# Antibody variants against UPF0434 protein Csal_1588

The target is UPF0434 protein Csal_1588: MDKELLAMLVCPRCQGKLKYDRERAELKCHFDGLAFPIEDEIPVMLEEQARHMDADEKLGKAPGEARDATS

The starting antibody Fv, numbered sequentially along each chain, is: VH: QVHLVQSGAEVKEPGSSVTVSCKASGGTFSRYAISWVRQAPGQGLEWMGGINIFFRLATSAQRFQGRVTFTADESTTTVYMDLSSLRSDDTAVYYCARLVPYEDSDDDDDYKNKLDSWGQGTLVTVSS VL: EIVMTQSPATLSLSSGERATLSCRASRSVGTDLAWYQQKPGQAPRLLIYDASTRATGFSARFAGSGSGTEFTLTISSLQSEDSAIYYCQQSERGYPLTFGQGTKVEIK

A model of the two together, with the target as the first chain:
């Protein structure tokens, strides 16, 4: 899915911007911890079909959350 | 390269509804997202919501929920905003504008937004 | 909702002077900040996006800067056609998009 198609795709719970996880084929709301599946290139924007993210994933991916600790 | 042409001015009674059209030309209409922004006389800009045409998914700002509907007709490359239960503080110029996501270099999973093409505006006056 | 606050409300300057317009966000928006120019009787026109990237059709006299919560639009040599209201806008948290109240630039 091209990023140009992401405009105004919002979390149905909070209306927040969604992040696009290409590997999982999901649109993820990190505020509510909801991951919405993309089926046949169509987002399924229904809370009852969303995967619930655990606390670590909700705060971000571990490699993407790694901080520069060296100085 | 994208051009947006809006329908003409409207004068409405309180409690009625208005439909403003926004006809697009240039580019590929089915891939657009169209936002609506209004501006009351002498006031700033207020985002109302819009529609992702590809997925036919509409979003409205919370203050307009229940009163505004966004639709698109691909055969005429036209987007519509329907605003109901009009009141005098709905008097404003209503703009359609194309919302374009672009790359966030710091987060591959994220994106930023810009409103790169605007219609000429439609004055809607609600008599008091 | 992220509140955008612009200052000053009105900036009255002579031709050739340097205009400096400020925009402050109530929380960090990174560089997800756009500026729009609106002349009387016209629609807004995209001027700057990504905090500092100039849109097509605007002179290098326009420069945007800043990140996080504080942003600046500078017009290096003010000309009569620059008389307009300038709005900043963010979409960092997604929706709603929010705009500043505007800064009116006037030429004496």
């Amino acid at each position: 899915m091209d990023k140009e198609l992401l405009a105004m795709l919002v979390c149905p719970r909070c209306q927040g911007k969604l992040k696009y996880d290409r590997e999982r084929a999901e649109l993820k709301c990190h505020f509510d911890g909801l991951a919405f599946p993309i089926e046949d290139e169509i987002p399924v924007m229904l809370e009852e079909q969303a995967r619930h993210m655990d606390a670590d994933e909700k705060l971000g991916k571990a490699p993407g959350e790694a901080r520069d600790a060296t100085s | 390269q994208v051009h947006l042409v809006q329908s003409g001015a409207e004068v409405k009674e309180p409690g009625s509804s208005v439909t403003v059209s926004c006809k697009a030309s240039g580019g590929t209409f089915s891939r657009y997202a169209i936002s609506w922004v209004r501006q009351a006389p002498g006031q700033g800009l207020e985002w109302m919501g819009g529609i992702n045409i590809f997925f036919r998914l509409a979003t409205s700002a919370q203050r307009f929920q229940g009163r505004v509907t966004f639709t698109a007709d691909e055969s005429t490359t036209t987007v519509y905003m329907d605003l109901s239960s009009l009141r005098s503080d709905d008097t404003a110029v209503y703009y359609c504008a194309r919302l374009v996501p672009y790359e966030d270099s710091d987060d591959d999973d994220d994106y930023k937004n810009k409103l790169d093409s605007w219609g000429q505006g439609t004055l809607v006056t609600v008599s008091s | 909702e992220i509140v955008m606050t612009q200052s000053p409300a009105t900036l009255s300057l002579s031709s050739g002077e340097r205009a400096t317009l400020s925009c402050r966000a109530s929380r960090s928006v990174g560089t997800d900040l756009a500026w729009y120019q609106q002349k009387p009787g016209q629609a807004p026109r995209l001027l700057i996006y990504d905090a500092s990237t100039r849109a097509t059709g605007f002179s290098a006299r326009f420069a945007g800067s800043g990140s996080g919560t504080e942003f600046t639009l500078t017009i290096s040599s003010l000309q009569s056609e620059d008389s307009a209201i300038y709005y900043c806008q963010q979409s960092e948290r997604g929706y709603p998009l929010t705009f500043g109240q505007g800064t009116k630039v006037e030429i004496k």

Every structure and every effect on binding described here comes from computation, not from measurement.

## Around target Met8 and Val10

The first variant changes heavy-chain Tyr32 to Gln and Asn52 to Pro, and light-chain Glu92 to Gln. Tyr32 has no steady contact, Asn52 touches target Leu9 and hydrogen-bonds to the backbone of Leu5 and Ala7, and the Glu92 backbone bonds to target Lys17.

The combination is computed to be favorable and becomes the running best. Heavy-chain Pro52 and Ala33 now rest against target Met8, Gln32 grazes it, and light-chain Gln92 keeps the backbone bond. Nonpolar packing may suit this helix better than the asparagine's hydrogen bonds, though no mutation is tested alone.

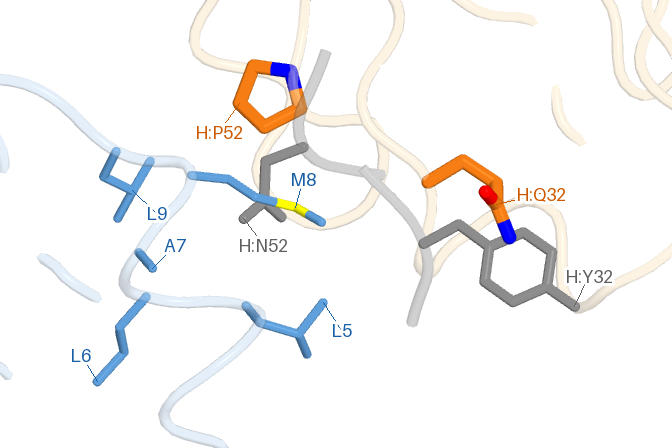
Heavy-chain Asn52 to Pro and Tyr32 to Gln beside target Leu5 through Leu9, with old side chains gray, new ones orange and target residues blue. Throughout, dashed lines are the polar contacts of just the one model drawn; only those that persist from model to model count as bonds in the text.

Next come heavy-chain Pro52 to Ala and Asp109 to Asn, with light-chain Thr31 to Ser and Tyr95 to Phe. Pro52 meets target Met8, Asp109 pairs with target Lys3 and Lys19, and Thr31 has no steady partner. Tyr95 covers target Val10 and shares a backbone hydrogen bond with Gln15.

This is a much poorer predicted binder. Ala52 still reaches target Met8, Asn109 meets target Tyr20, and Phe95 covers target Met8 and Val10 without the backbone bond. Heavy-chain contacts with target Leu6, Leu9 and Met45 thin out, perhaps because proline was holding its loop in shape.

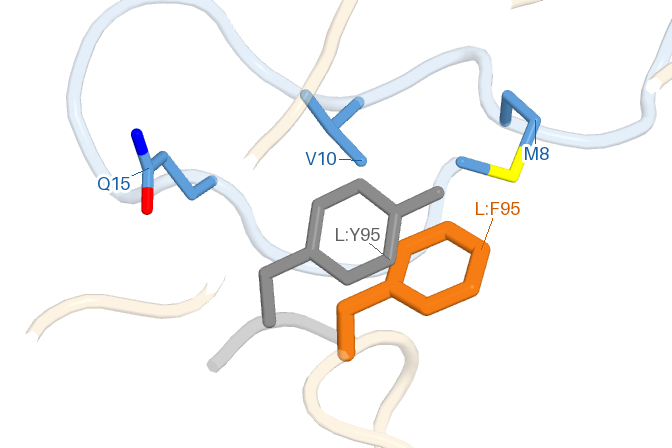
Light-chain Tyr95 to Phe beside target Met8, Val10 and Gln15.

Heavy-chain Ala33 to Gly, Phe55 to Leu and Leu57 to Ile are combined with light-chain Asp32 to Lys. Ala33 touches target Met8, Phe55 lies on target Leu5, Leu6, Leu9 and Pro43, Leu57 meets target Leu9 and Met45, and Asp32 forms a salt bridge with target Lys17.

The set is computed to be strongly unfavorable, and no reliable complex emerges. Facing lysine with lysine while trimming hydrophobic side chains is a plausible cause.

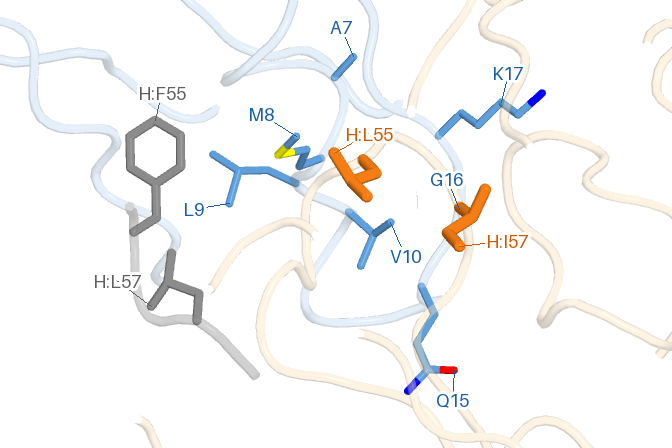
Heavy-chain Phe55 to Leu and Leu57 to Ile, overlaid on the earlier pose near target Met8, Leu9 and Val10.

Another variant takes heavy-chain Asp110 to Leu, and light-chain Gly94 to Arg, Tyr95 to Phe and Leu97 to Phe. Asp110 pairs with target Lys17, Gly94 skims target Gln15 through Lys17, Tyr95 covers target Val10, and Leu97 has no steady contact.

It is a far poorer predicted binder. Leu110 meets target Lys19, Phe95 keeps the tyrosine's contacts, Arg94 only brushes the target, and Phe97 stays clear. Light-chain Asp32 also loses its salt bridge, so the trouble may be that target Lys17 lacks both acidic partners and has an arginine nearby.

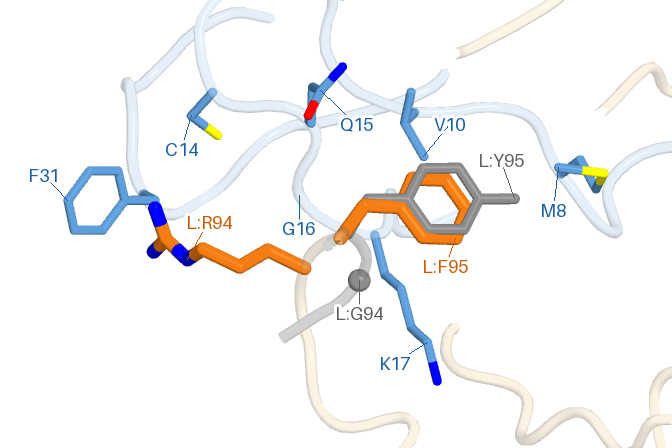
Light-chain Tyr95 to Phe and Gly94 to Arg near target Val10, Gln15, Lys17 and Phe31.

## The N-terminal helix and the Lys17 loop

On the heavy chain, Arg31 to Tyr, Phe55 to Ile and Glu103 to Gly come together. Arg31 pairs with target Asp2 and touches Leu5, Phe55 covers the target's leucine patch, and Glu103 pairs with target Lys3.

These mutations are computed to be very unfavorable, and the antibody cannot be placed with confidence. Losing the aromatic ring or the arginine's salt bridge could be responsible.

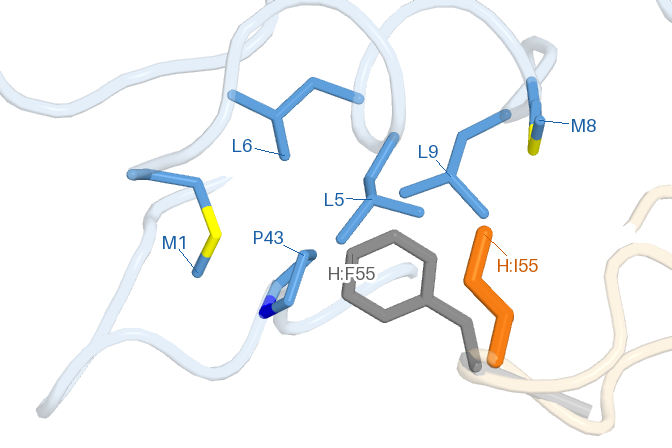
Heavy-chain Phe55 to Ile, overlaid on the earlier pose near target Leu5, Leu6, Leu9 and Pro43.

Heavy-chain Pro101 to Tyr joins light-chain Gly30 to Tyr, Thr31 to Ser and Tyr95 to Lys. Pro101 sits against target Ala7 and Met8, Tyr95 holds target Val10 and Gln15, and the other two lack steady contacts.

The result is a much poorer predicted binder, with a shifted pose. Tyr101 keeps the proline's partners, but Lys95 disengages and light-chain Arg93 approaches the like charge of target Lys17. Lysine is probably a poor cover for the nonpolar valine.

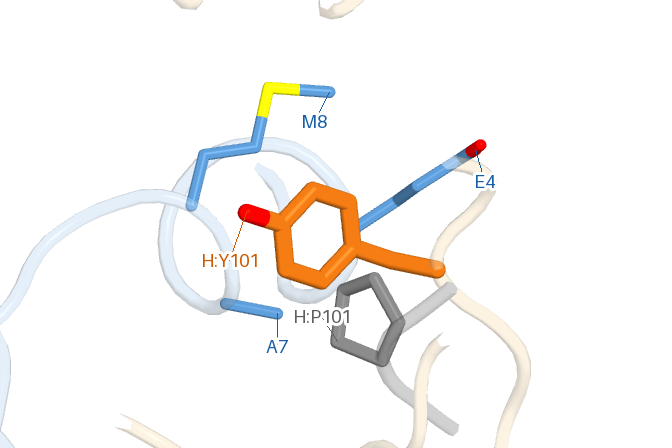
Heavy-chain Pro101 to Tyr beside target Glu4, Ala7 and Met8.

The next variant carries heavy-chain Thr28 to Lys, Asp110 to Gln and Lys114 to Ala, plus light-chain Gln92 to Asn. Only Asp110 and the Gln92 backbone engage the target, both at Lys17.

It is computed to be strongly unfavorable. Gln110 merely grazes target Lys17 and Lys19, but Asn92 keeps its bond, and heavy-chain Asp107 gains a salt bridge to target Lys19. The contacts do not explain so large a drop.

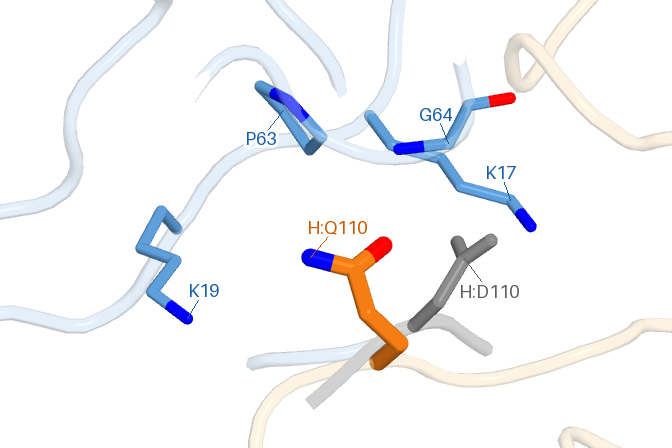
Heavy-chain Asp110 to Gln near target Lys17 and Lys19.

Heavy-chain Pro52 to Ile and Phe54 to Trp accompany light-chain Tyr95 to Arg and Pro96 to Tyr. In that order, the old residues touch target Met8, Leu5, Val10 and, faintly, Gln15.

This variant is a far poorer predicted binder and yields no trustworthy pose. Larger side chains and the loss of two prolines may distort both loops.

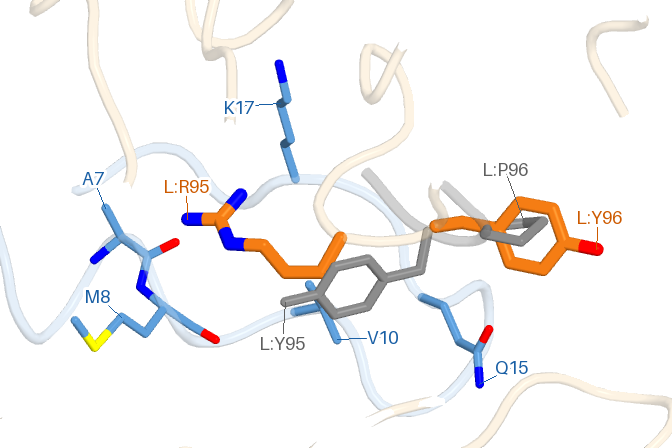
Light-chain Tyr95 to Arg and Pro96 to Tyr, overlaid on the earlier pose near target Met8, Val10 and Gln15.

A light-chain variant changes Asp32 to Tyr, Ser91 to Lys and Tyr95 to Glu. Asp32 and the Ser91 backbone hold target Lys17, while Tyr95 covers target Val10.

The change is computed to be highly unfavorable, leaving the binding geometry uncertain. It likely makes the site around target Lys17 too positive and puts a charge against Val10.

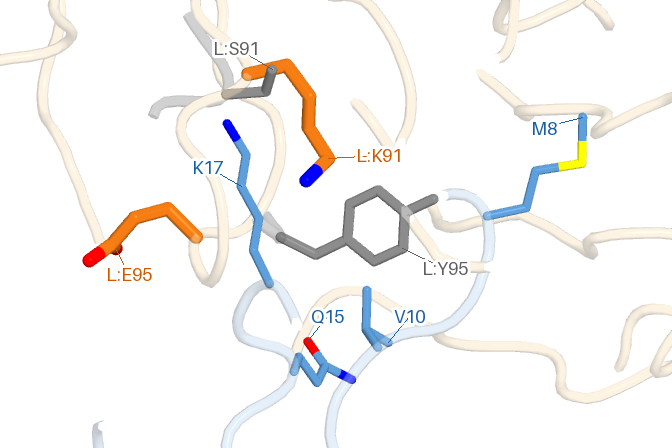
Light-chain Tyr95 to Glu and Ser91 to Lys, overlaid on the earlier pose near target Val10, Gln15 and Lys17.

## CDR-H3 between target Lys3 and Lys17

Heavy-chain Glu103 to Lys is paired with heavy-chain Asn113 to Phe. Glu103 forms a salt bridge with target Lys3, and Asn113 just reaches target Lys17.

This is a better predicted binder, and both mutations enter the running best. Phe113 brushes target Ala7 and Lys17, Lys103 sits near the like charge of target Lys3, and heavy-chain Asp110 switches from target Lys17 to Lys19. The ring may fill spare space, but the contacts offer no clear explanation.

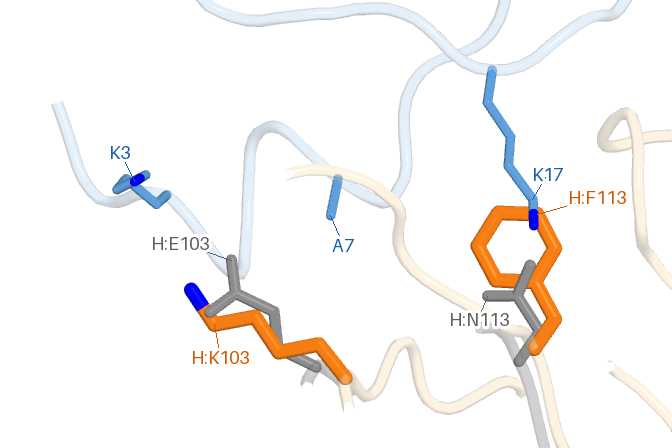
Heavy-chain Asn113 to Phe and Glu103 to Lys near target Lys3, Ala7 and Lys17.

Next are heavy-chain Pro52 to Gly, at the contact with target Met8, and Phe113 to Tyr, at the light contact with target Ala7 and Lys17.

The pair is computed to be very unfavorable. Gly52 scarcely reaches target Met8, and Tyr113 only skims target Leu6, Ala7, Val10 and Lys17. A looser loop or a poorly accommodated hydroxyl could be the cause.

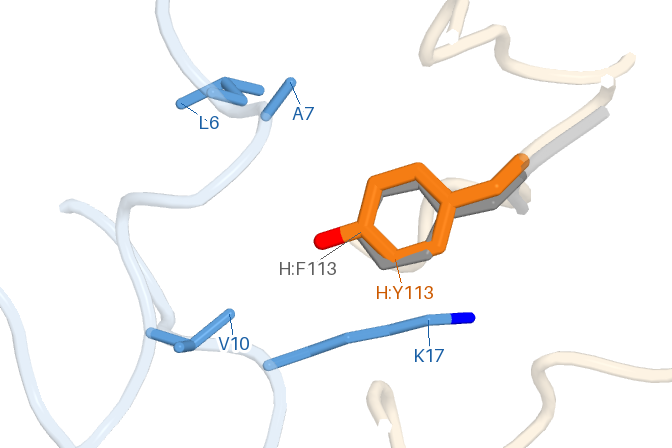
Heavy-chain Phe113 to Tyr near target Leu6, Ala7, Val10 and Lys17.

## The leucine patch and CDR-L3

Heavy-chain Ser30 to Ala comes with heavy-chain Phe55 to Gln. Ser30 has no steady partner, whereas Phe55 spans target Met1, Leu5, Leu6, Leu9 and Pro43.

The variant is a much poorer predicted binder. Ala30 remains uninvolved, and Gln55 bonds to the backbone of target Pro43 but packs only against Leu9. That hydrogen bond probably cannot repay the lost hydrophobic burial.

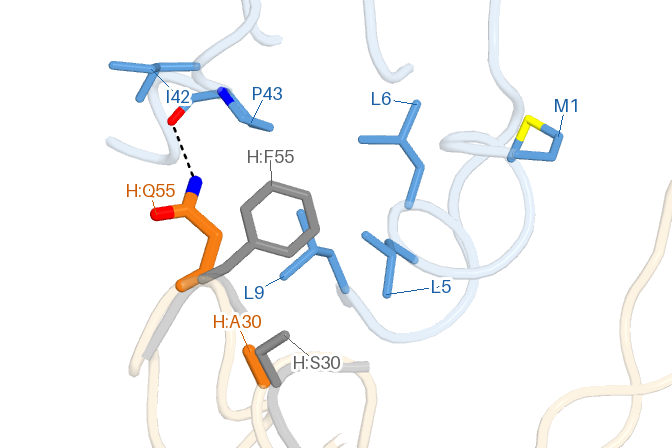
Heavy-chain Phe55 to Gln and Ser30 to Ala with target Met1, Leu5, Leu6, Leu9 and Pro43.

Heavy-chain Phe55 to Trp, Pro101 to Tyr and Asp110 to Phe are tried with light-chain Ser91 to Asp. The old residues respectively contact the target's leucine patch, Ala7 and Met8, Lys19, and Lys17.

Together they are computed to be strongly unfavorable. Trp55 and Tyr101 bond to the backbone of target Leu5 and Met8 respectively, Phe110 meets target Leu18 and Lys19, and Asp91 pairs with target Lys17. These gains may be outweighed as light-chain Gln92 and Arg93 lose their backbone bonds to that lysine, and heavy-chain Ala33 leaves target Met8.

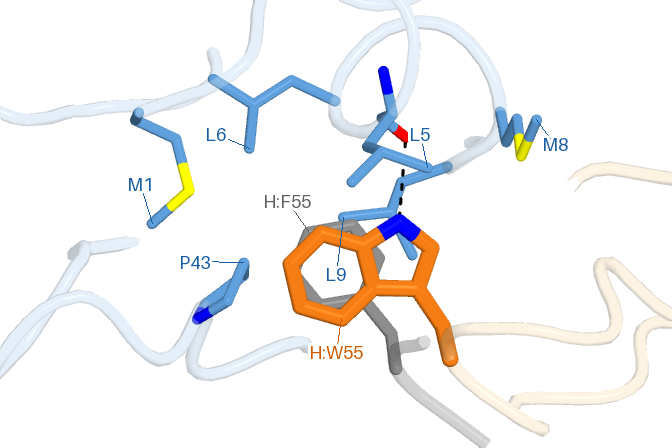
Heavy-chain Phe55 to Trp beside target Leu5, Leu6, Leu9 and Pro43.

Heavy-chain Phe55 to Trp and Asp110 to Val are then tried with light-chain Gln92 to Gly and Tyr95 to Phe. The old residues respectively contact the target's leucine patch, Lys19, Lys17, and Val10 and Gln15.

This is a better predicted binder and becomes the running best. Trp55 covers the whole patch and bonds to the backbone of target Leu5, Phe95 keeps the tyrosine's contacts, Val110 disengages, and Gly92 only grazes target Lys17. Heavy-chain Phe113 now lies against that lysine. The tryptophan plausibly helps, but it appears in the previous variant too, so the accompanying mutations matter.

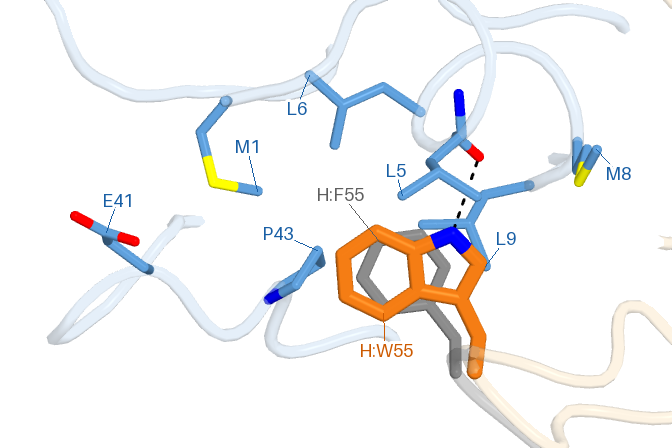
Heavy-chain Phe55 to Trp beside target Met1, Leu5, Leu6, Leu9, Glu41 and Pro43.

Heavy-chain Trp55 to Asn and Asp108 to Glu join light-chain Arg93 to Tyr and Phe95 to Leu. Trp55 covers the leucine patch, Asp108 has no steady contact, the Arg93 backbone bonds to target Lys17, and Phe95 lies on target Val10 and Gln15.

The set is computed to be highly unfavorable, and the pose moves. Tyr93 and Leu95 retain their backbone bonds, but Asn55 hardly reaches target Leu9. Uncovering the patch is the likeliest cost.

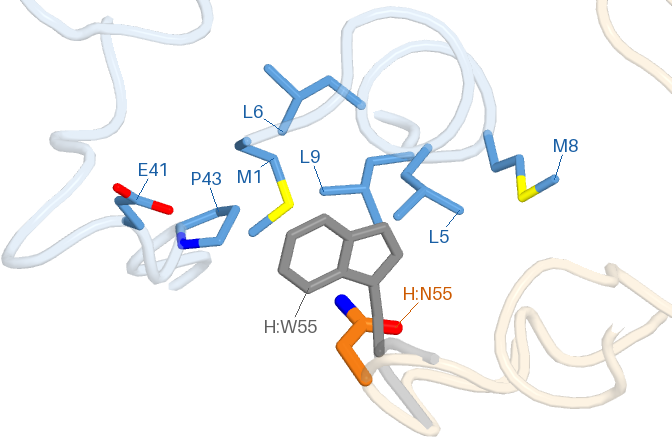
Heavy-chain Trp55 to Asn beside target Leu5, Leu6, Leu9 and Pro43.

Heavy-chain Pro101 to Tyr and Asp109 to Asn come with light-chain Phe95 to Met. Pro101 rests on target Glu4, Ala7 and Met8, Asp109 skims target Lys19, and Phe95 covers target Val10 and Gln15.

This is a poorer predicted binder. Asn109 bonds to target Lys3, but Tyr101 loses target Glu4 and Met95 keeps only the backbone bond. Reduced packing, including heavy-chain Leu57 leaving target Leu9 and Met45, may account for it.

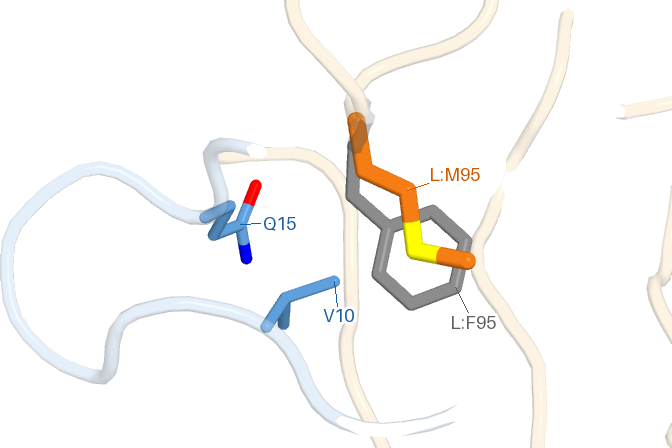
Light-chain Phe95 to Met beside target Val10 and Gln15.

## The whole interface

The best design carries heavy-chain Tyr32 to Gln, Asn52 to Pro, Phe55 to Trp, Glu103 to Lys, Asp110 to Val and Asn113 to Phe, with light-chain Glu92 to Gly and Tyr95 to Phe. It is a far better predicted binder than the start, with a confidently modelled interface.

Its sequence is: VH: QVHLVQSGAEVKEPGSSVTVSCKASGGTFSRQAISWVRQAPGQGLEWMGGIPIFWRLATSAQRFQGRVTFTADESTTTVYMDLSSLRSDDTAVYYCARLVPYKDSDDDDVYKFKLDSWGQGTLVTVSS VL: EIVMTQSPATLSLSSGERATLSCRASRSVGTDLAWYQQKPGQAPRLLIYDASTRATGFSARFAGSGSGTEFTLTISSLQSEDSAIYYCQQSGRGFPLTFGQGTKVEIK

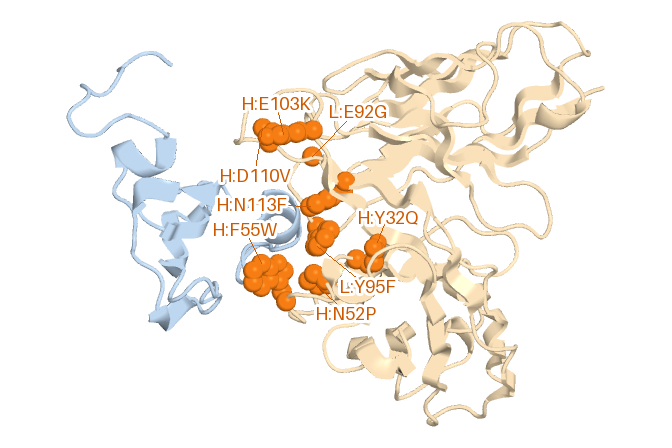
The final complex, with the target pale blue, the antibody pale orange and side chains that differ from the start as orange spheres.

The predictions favor hydrophobic cover for the target's N-terminal helix and leucine patch. On the heavy chain, that means a large aromatic at 55, supported by Phe54 and Leu57, and compact Ala33, Pro52 and Pro101 around target Met8. Heavy-chain Arg31 adds a salt bridge to target Asp2.

They also favor an aromatic at light-chain 95 over target Val10 and Gln15. Target Lys17 is best held by acidic light-chain Asp32, the backbones of light-chain 91 and 93 and heavy-chain 111, and the ring of heavy-chain Phe113. Salt bridges from heavy-chain 103 and 110 appear dispensable.

The predictions disfavor smaller or polar residues at heavy-chain 55, replacing heavy-chain Pro52 or Pro101, charge at light-chain 95, and positive charge near target Lys17. Because the mutations always come in groups, each of these preferences remains an inference.